Q: What chemical problem does this site pose?

A: The target, a bacterial Roadblock/LC7 domain-containing protein, presents both ends of its chain beside a helix. A nanobody must fit a surface that mixes hydrophobic side chains, charges and loop backbone, replacing whatever water it displaces from polar groups. All structures and binding outcomes here come from computation rather than measurement.

Q: Here are the sequences, each numbered sequentially along its chain.

Target: MKLHPEAEAFCREKLGGLIDRCEGAYGAILSTIDGNELTAATQRELPTSRIAAMSSSLVALGETMAREARQQACKFVIVENSDGYAVTMRITPRLVLTSFAGKQANLGMLLSSSRATADVIASSVKTS

Starting nanobody: QVQLQESGGGLVQAGGSLRLSCAASGTLSRFSAMGWYRQAPGKEREFVATITRGGSTDYADSVKGRFTISRDNAKNTVYLQMNSLKPEDTAVYYCAVELFLLGEPAYWGQGTQVTVSS

Structure prediction before any mutation:
């Protein structure tokens, strides 16, 4: 599963921009809902293929929990860890964005920056 | 939202050539690709060729060197030049649009028959 070359370059650039604009962010991965990595931008060594697979599972569970709790759409799945954050979100019916930041990052800024990046990518793949 | 109209199919003798055309009505996204798939009787639809708006091409191994895909972005039209045709190329050829993933068509044409006689 691969993006067309021009789409891959665009998405990788936008992921890099997320990392650059969000202090403390060190990784961002674009993947399919089926867990296939499409592209990534990283400043640390990350097992991006395995994370893409885990992100698919996180989104599925988050969406199921939201439905069971009658909370409608799942916006984010947030994993707060001792040394940082992971945020996973579905950005289109087919695409998932996962971002990572260190413990010094502002979680609110990570969430808003991730959503902004997701929206730009989602709009680029639609027909008009 | 996007409609595709194929033309150029027909009957040709082995070793001959045909040129297929497909015009898209509507607006395609900047990263979309247009291309061709084919389906022979009793077989599954298979990839033939794609071309992106930027001109990047991809071909099935079975047609490399014989088929050439091109596009006219001003006309939103894609062309498939099919040379050195073989009876095995006999199929219904479908124009397709892929939005952003390789091998994942979102829109299809109605198809045009290509028949290669021996």
């Amino acid at each position: 599963m691969k993006l067309h070359p021009e789409a891959e370059a665009f998405c990788r650039e936008k992921l890099g921009g997320l990392i650059d604009r969000c202090e403390g962010a060190y990784g961002a991965i674009l993947s399919t809902i089926d867990g296939n990595e499409l592209t990534a931008a990283t400043q640390r060594e990350l097992p991006t293929s395995r994370i893409a697979a885990m992100s698919s599972s996180l989104v599925a569970l988050g969406e199921t929990m939201a439905r069971e709790a009658r909370q409608q759409a799942c916006k984010f799945v947030i994993v707060e860890n001792s040394d940082g954050y992971a945020v996973t979100m579905r950005i289109t019916p087919r695409l998932v964005l996962t971002s990572f930041a260190g413990k010094q990052a502002n979680l609110g800024m990570l969430l808003s920056s991730s959503r902004a990046t997701a929206d730009v990518i989602a709009s680029s793949v639609k027909t008009s | 939202q996007v409609q595709l109209q194929e033309s150029g199919g027909g009957l040709v003798q082995a070793g001959g050539s045909l040129r297929l055309s497909c015009a898209a009505s509507g607006t395609l996204s900047r990263f979309s690709a247009m291309g061709w798939y084919r389906q022979a009787p009793g077989k599954e639809r298979e990839f033939v060729a794609t071309i992106t708006r930027g001109g990047s091409t991809d071909y099935a191994d079975s047609v490399k060197g014989r088929f050439t895909i091109s596009r006219d972005n001003a006309k939103n039209t894609v062309y498939l030049q099919m040379n050195s045709l073989k009876p095995e190329d006999t199929a219904v050829y479908y124009c397709a649009v892929e939005l952003f993933l390789l091998g994942e068509p979102a829109y299809w044409g109605q198809g045009t028959q290509v028949t290669v006689s021996s």

The best design so far serves as the template. What does the mutant R30->I/L102->P do?

A: It scores below the template, with no reliable pose. The binder's R30 in CDR1 lay against target F10, while its L102 in CDR3 made a backbone hydrogen bond with target K2. Proline lacks an amide hydrogen and could disrupt that pairing, though either mutation may be responsible.

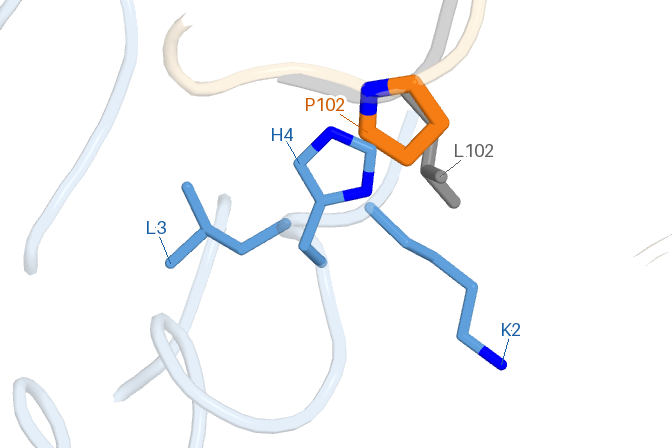
L102->P beside target K2, L3 and H4, with the old side chain gray, the new one orange and target residues blue. In every panel, a dashed line is a polar contact in that particular model; the text counts only contacts that most of the models share.

Q: How about T27->H/G54->H?

A: The score is essentially unchanged, so the template stays. The binder's H27 touches target S128 as threonine did, and H54 in CDR2 rests against target E6, which glycine only grazed. The extra bulk seems tolerated without being useful.

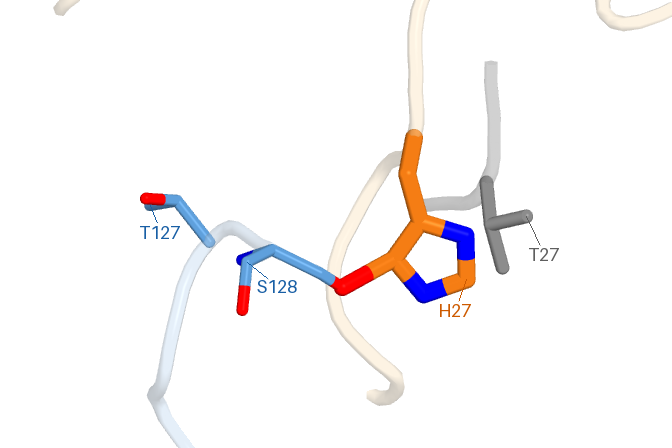
T27->H near target T127 and S128.

Q: And A33->T/E104->D?

A: The modelled interaction holds about level, and neither is kept. The binder's T33 gains a hydrogen bond to target H4, but its T52 loses one to target E6. Its shorter D104 retains the salt bridge with target R94 while leaving target M1. Gains and losses may cancel.

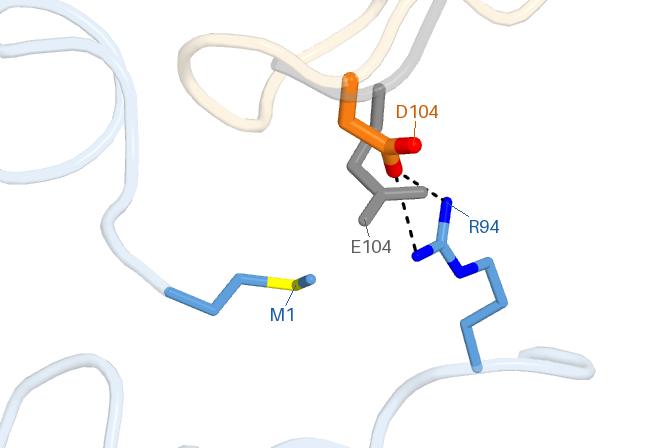
E104->D near target M1 and R94.

Q: What happens with R30->G/S56->A?

A: This is a predicted loss, and the pose is uncertain. Glycine removes the binder side chain that met target F10, and alanine removes the CDR2 hydroxyl that bonded to target E6. Either deletion could matter.

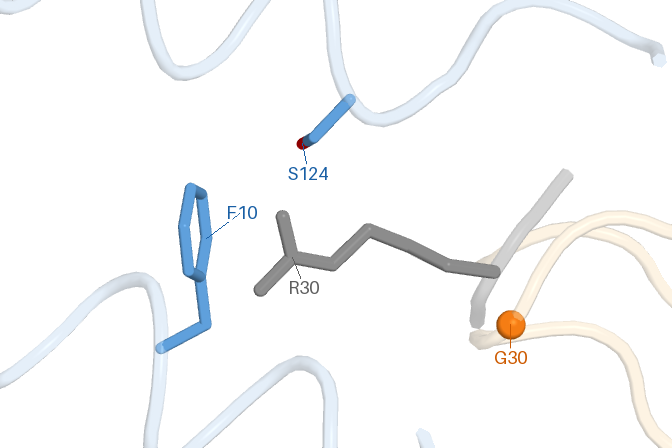
R30->G near target F10 and S124.

Q: What about T27->V/F31->D?

A: The mutant scores far below the template and has no dependable pose. The binder's T27 only met target S128, but its F31 covered target E6, A7, F10 and S124. Aspartate would put a negative charge against a largely nonpolar patch and beside a glutamate, making it the likelier culprit.

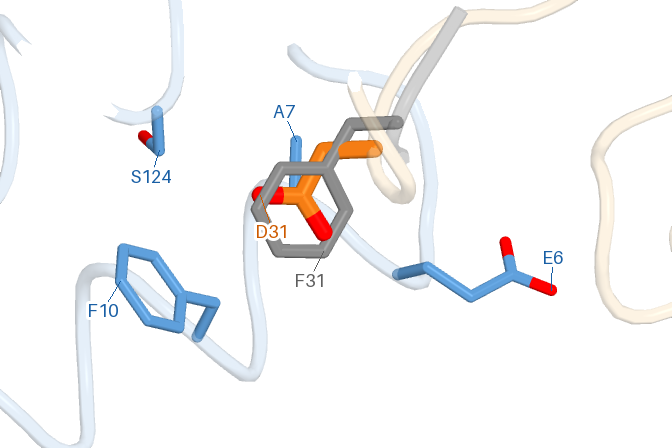
F31->D among target E6, A7, F10 and S124.

Q: How does S29->Y/L101->F fare?

A: The modelled interaction gets stronger, and this becomes the template. The binder's S29 only brushed the target's C-terminal tail, whereas Y29 lies against target T127 and S128. In CDR3, F101 keeps leucine's contacts with target M1, L3 and L38, reaches target R94 and L95, and adds a backbone hydrogen bond to target H4. Both rings plausibly bury more surface, but their contributions cannot be separated.

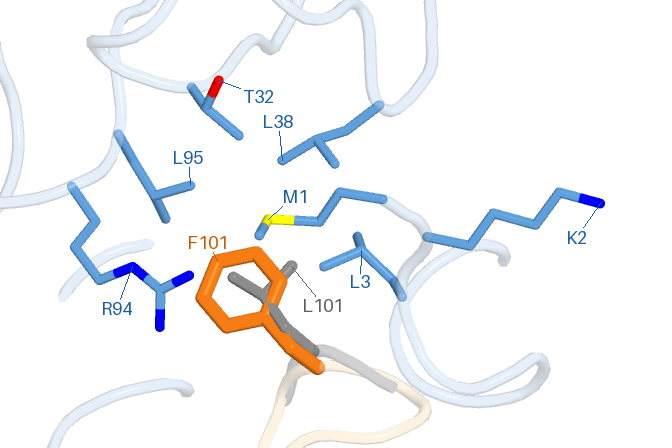
L101->F among target M1, L3, L38, R94 and L95.

Q: What does T52->S/S56->R do?

A: It is computed to be unfavorable. The binder's S52 still hydrogen-bonds to target E6 but lacks threonine's close fit against it, suggesting that the methyl group helps. Its R56 settles against target P5, which serine hardly reached, yet the pair still falls short.

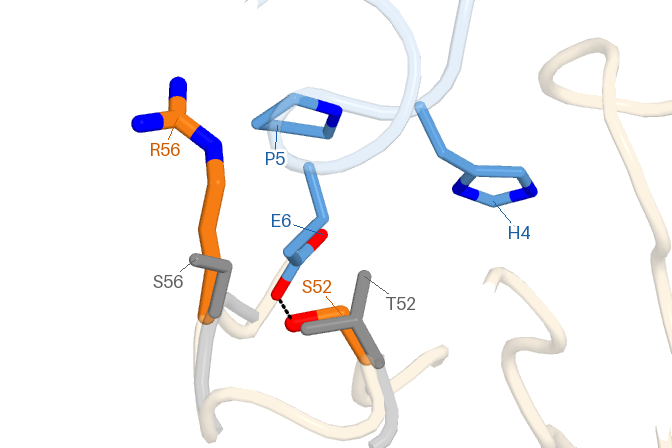
T52->S/S56->R beside target H4, P5 and E6.

Q: And Y29->H/T52->I?

A: By the model, this mutant is less likely to bind. The binder's H29 bonds to the backbone of target S124 and keeps touching target T127, but leaves target S128. Its I52 has no hydroxyl to offer target E6, which may leave that carboxylate less well satisfied.

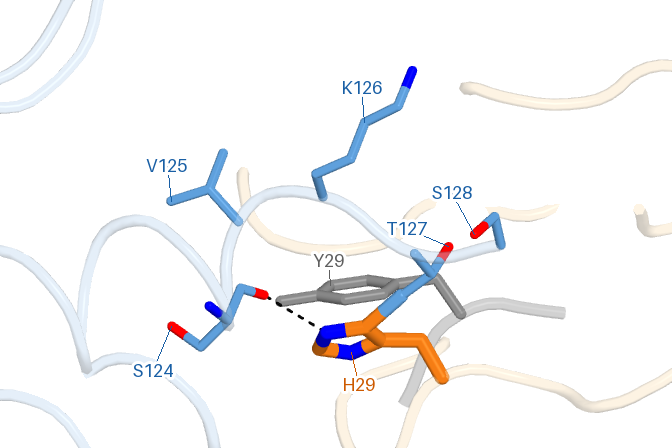
Y29->H along target residues S124 to S128.

Q: What comes of F31->L/R53->S?

A: It scores below the template. The binder's L31 retains target A7, F10 and S124 but loses target E6, while its S53 makes a hydrogen bond to that glutamate, which arginine scarcely touched. A broad ring may cover this helix better than leucine, although losing arginine's charge could also contribute.

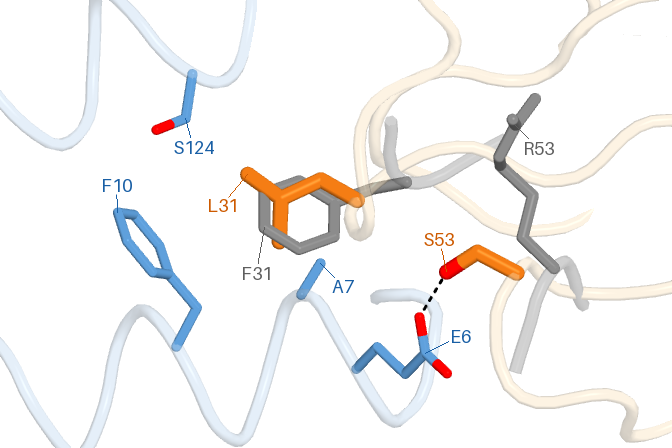
F31->L/R53->S near target E6, A7, F10 and S124.

Q: How about Y29->S/T52->G?

A: The modelled interaction gets weaker. Back to serine, binder position 29 only skims target K126 and T127. Glycine at binder position 52 gives up both the hydrogen bond and the snug contact with target E6. Each truncation plausibly costs something.

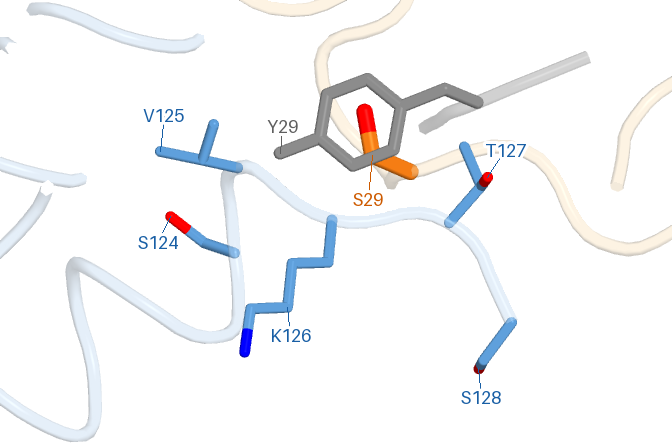
Y29->S along target residues S124 to S128.

Q: What happens with R30->N/F101->H?

A: A large predicted loss follows, with no trustworthy pose. The binder's R30 is marginal to this template's interface, whereas its F101 sat among target M1, L3, L38, R94 and L95. Histidine is smaller and more polar, so it probably suits that mostly hydrophobic patch poorly.

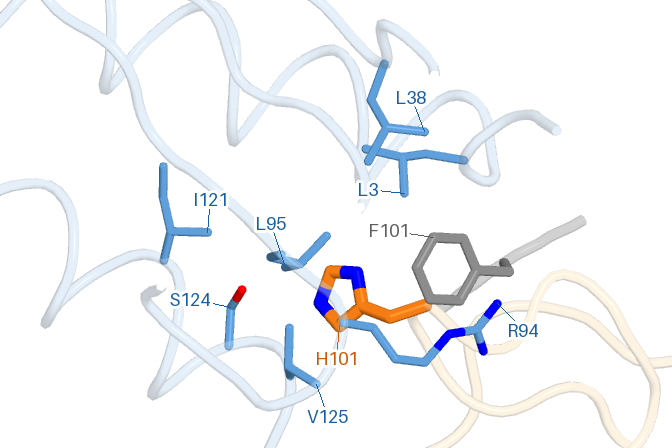
F101->H, laid onto the template's pose, near target L3, L38, R94 and L95.

Q: And R30->Y/L99->N?

A: The pair is computed to be unfavorable. The binder's R30 grazed target F10 and T127, and tyrosine finds no lasting contact. In CDR3, N99 brushes target H4, as leucine did, and also target T127. Such faint contacts do not explain the result.

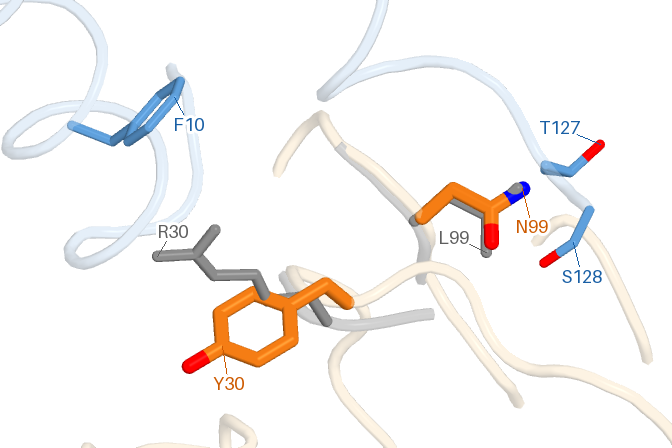
R30->Y/L99->N near target F10, T127 and S128.

Q: What does F101->L/L102->P do?

A: It scores far below the template, and no pose is convincing. Leucine gives up the binder's ring contacts with target R94 and L95, though the starting design had a defined pose with it. Proline again threatens the backbone bond with target K2, so it is the stronger suspect for the uncertain pose.

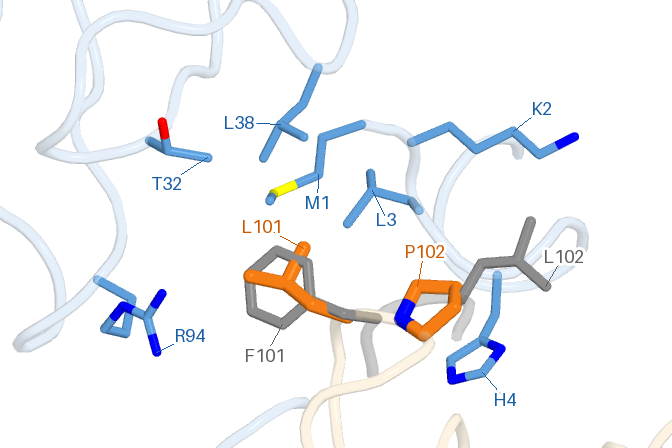
F101->L/L102->P near target M1, K2, L3, H4, L38 and R94.

Q: How does T52->Y/L102->H fare?

A: The prediction is a loss. The binder's Y52 leans on target H4 and P5 instead of bonding to target E6, and its A33 and E98 no longer press against that histidine, perhaps displaced by the ring. Its H102 preserves the backbone bond with target K2 but loses leucine's close contact with target K2 and H4.

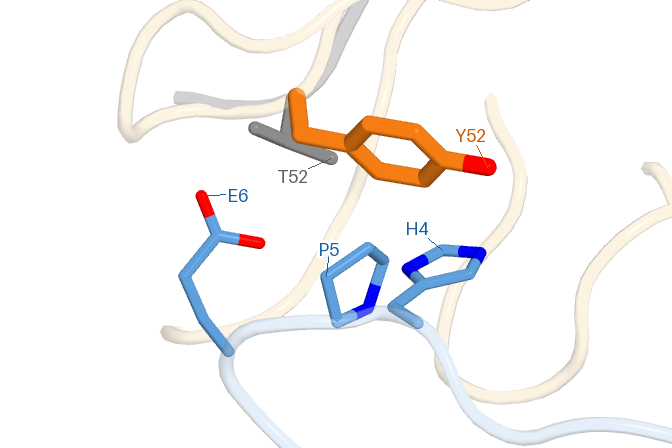
T52->Y beside target H4, P5 and E6.

Q: What about Y29->S/F101->R?

A: Binding becomes much less likely, by the model, and the pose is unresolved. The binder loses its ring against the target's tail, while arginine would bring positive charge among the target's leucines and close to target R94. Both burial and repulsion could be costly.

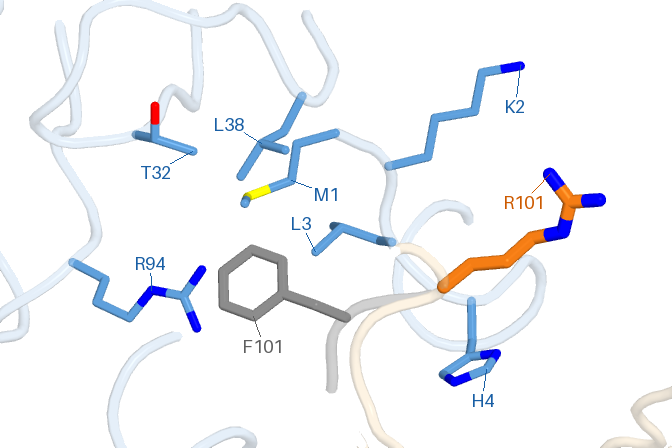
F101->R, laid onto the template's pose, near target M1, L3, L38 and R94.

Q: And F31->I/A33->N?

A: The modelled interaction gets much weaker, with no reliable pose. In the binder's CDR1, branched isoleucine may fit poorly where the flat ring covered target A7 and F10. Asparagine may crowd target H4, which alanine touched, although threonine was accommodated there earlier.

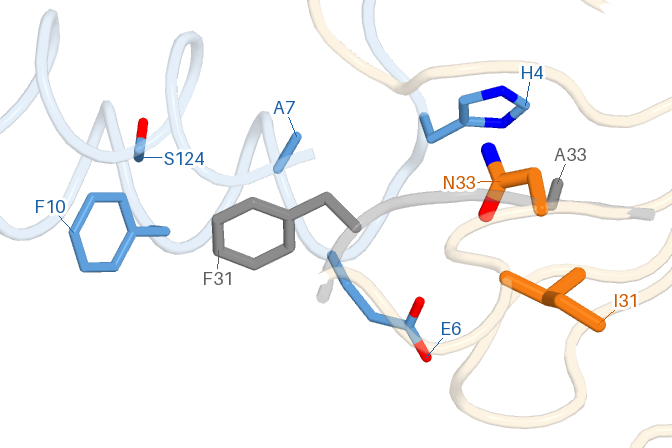
F31->I/A33->N, laid onto the template's pose, near target H4, E6, A7, F10 and S124.

Q: What comes of Y29->S/A33->E?

A: This is computed to be strongly unfavorable. The binder's S29 again only skims the target's tail. Its E33 adds a hydrogen bond to target H4, but its T52 and G54 lose theirs to target E6. The added carboxylate may repel that glutamate, a price that the new bond would not repay.

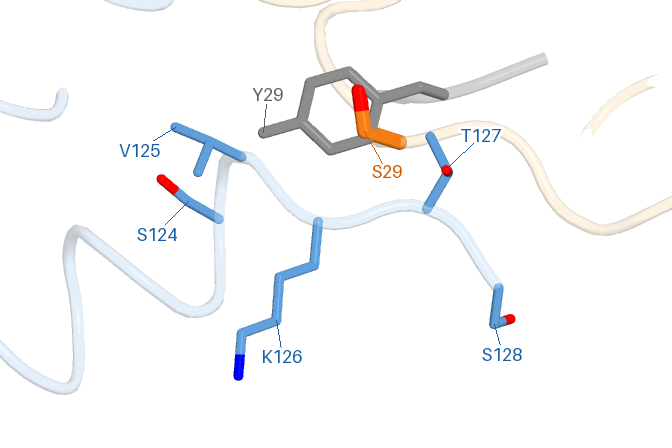
Y29->S beside target residues S124 to S128.

Q: What does S56->R/L102->R do?

A: It scores far above the template and replaces it. The binder's R56 rests on target P5. Its R102 keeps the backbone bond with target K2 and lies along target K2, L3 and H4, its long hydrocarbon stem perhaps offsetting the like charge of the lysine. The binder's Y29 and L99 also engage target K126, though its F100 loses a backbone bond with target H4. Since R56 appeared earlier in a losing pair, R102 may matter more, but neither is tested alone.

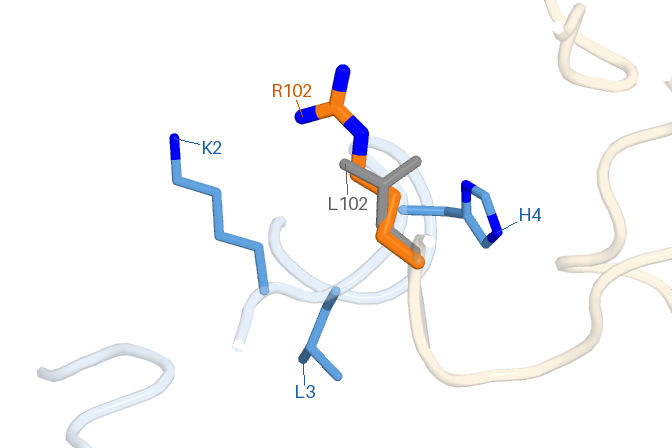
L102->R beside target K2, L3 and H4.

Q: Which design is best overall?

A: The one carrying S29->Y/S56->R/L101->F/L102->R, which scores far above the start and has a confidently predicted interface.

Its sequence: QVQLQESGGGLVQAGGSLRLSCAASGTLYRFSAMGWYRQAPGKEREFVATITRGGRTDYADSVKGRFTISRDNAKNTVYLQMNSLKPEDTAVYYCAVELFFRGEPAYWGQGTQVTVSS

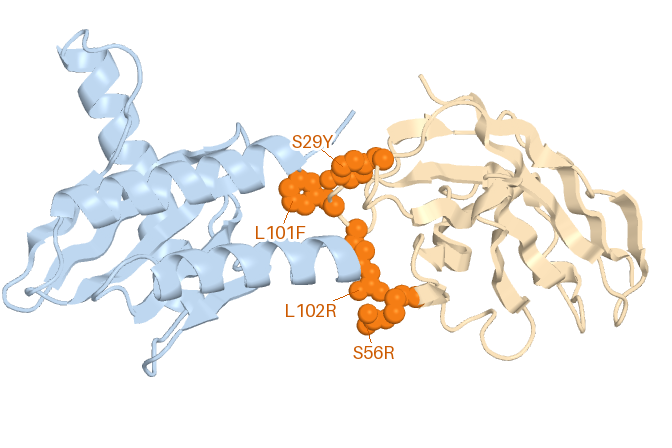
The final complex, with the target pale blue, the binder pale orange and side chains that differ from the start as orange spheres.

Q: What does this target want from a binder?

A: The predictions favor a hydrophobic core supplied by aromatic rings. The binder's F31 covers target A7 and F10, its F100 meets target L3, A7, C11, L95 and V125, and its F101 spans the patch around target M1, L3 and L38. Its Y29 and L99 hold the target's tail.

Around that core, they favor well-placed polar partners: the binder's small, hydroxyl-bearing T52 for target E6, its E98 for target H4, and an acid at its position 104 for target R94. Binder position 102 appears to need a backbone free to pair with target K2, and the best design has arginine there and at position 56, against target P5.

With the caution that every mutation comes paired with another, the predictions argue against proline at binder position 102, polar or charged replacements at 101, losing the ring at 29 or 31, replacing T52, and placing an acid at 31 or 33, where it would approach target E6.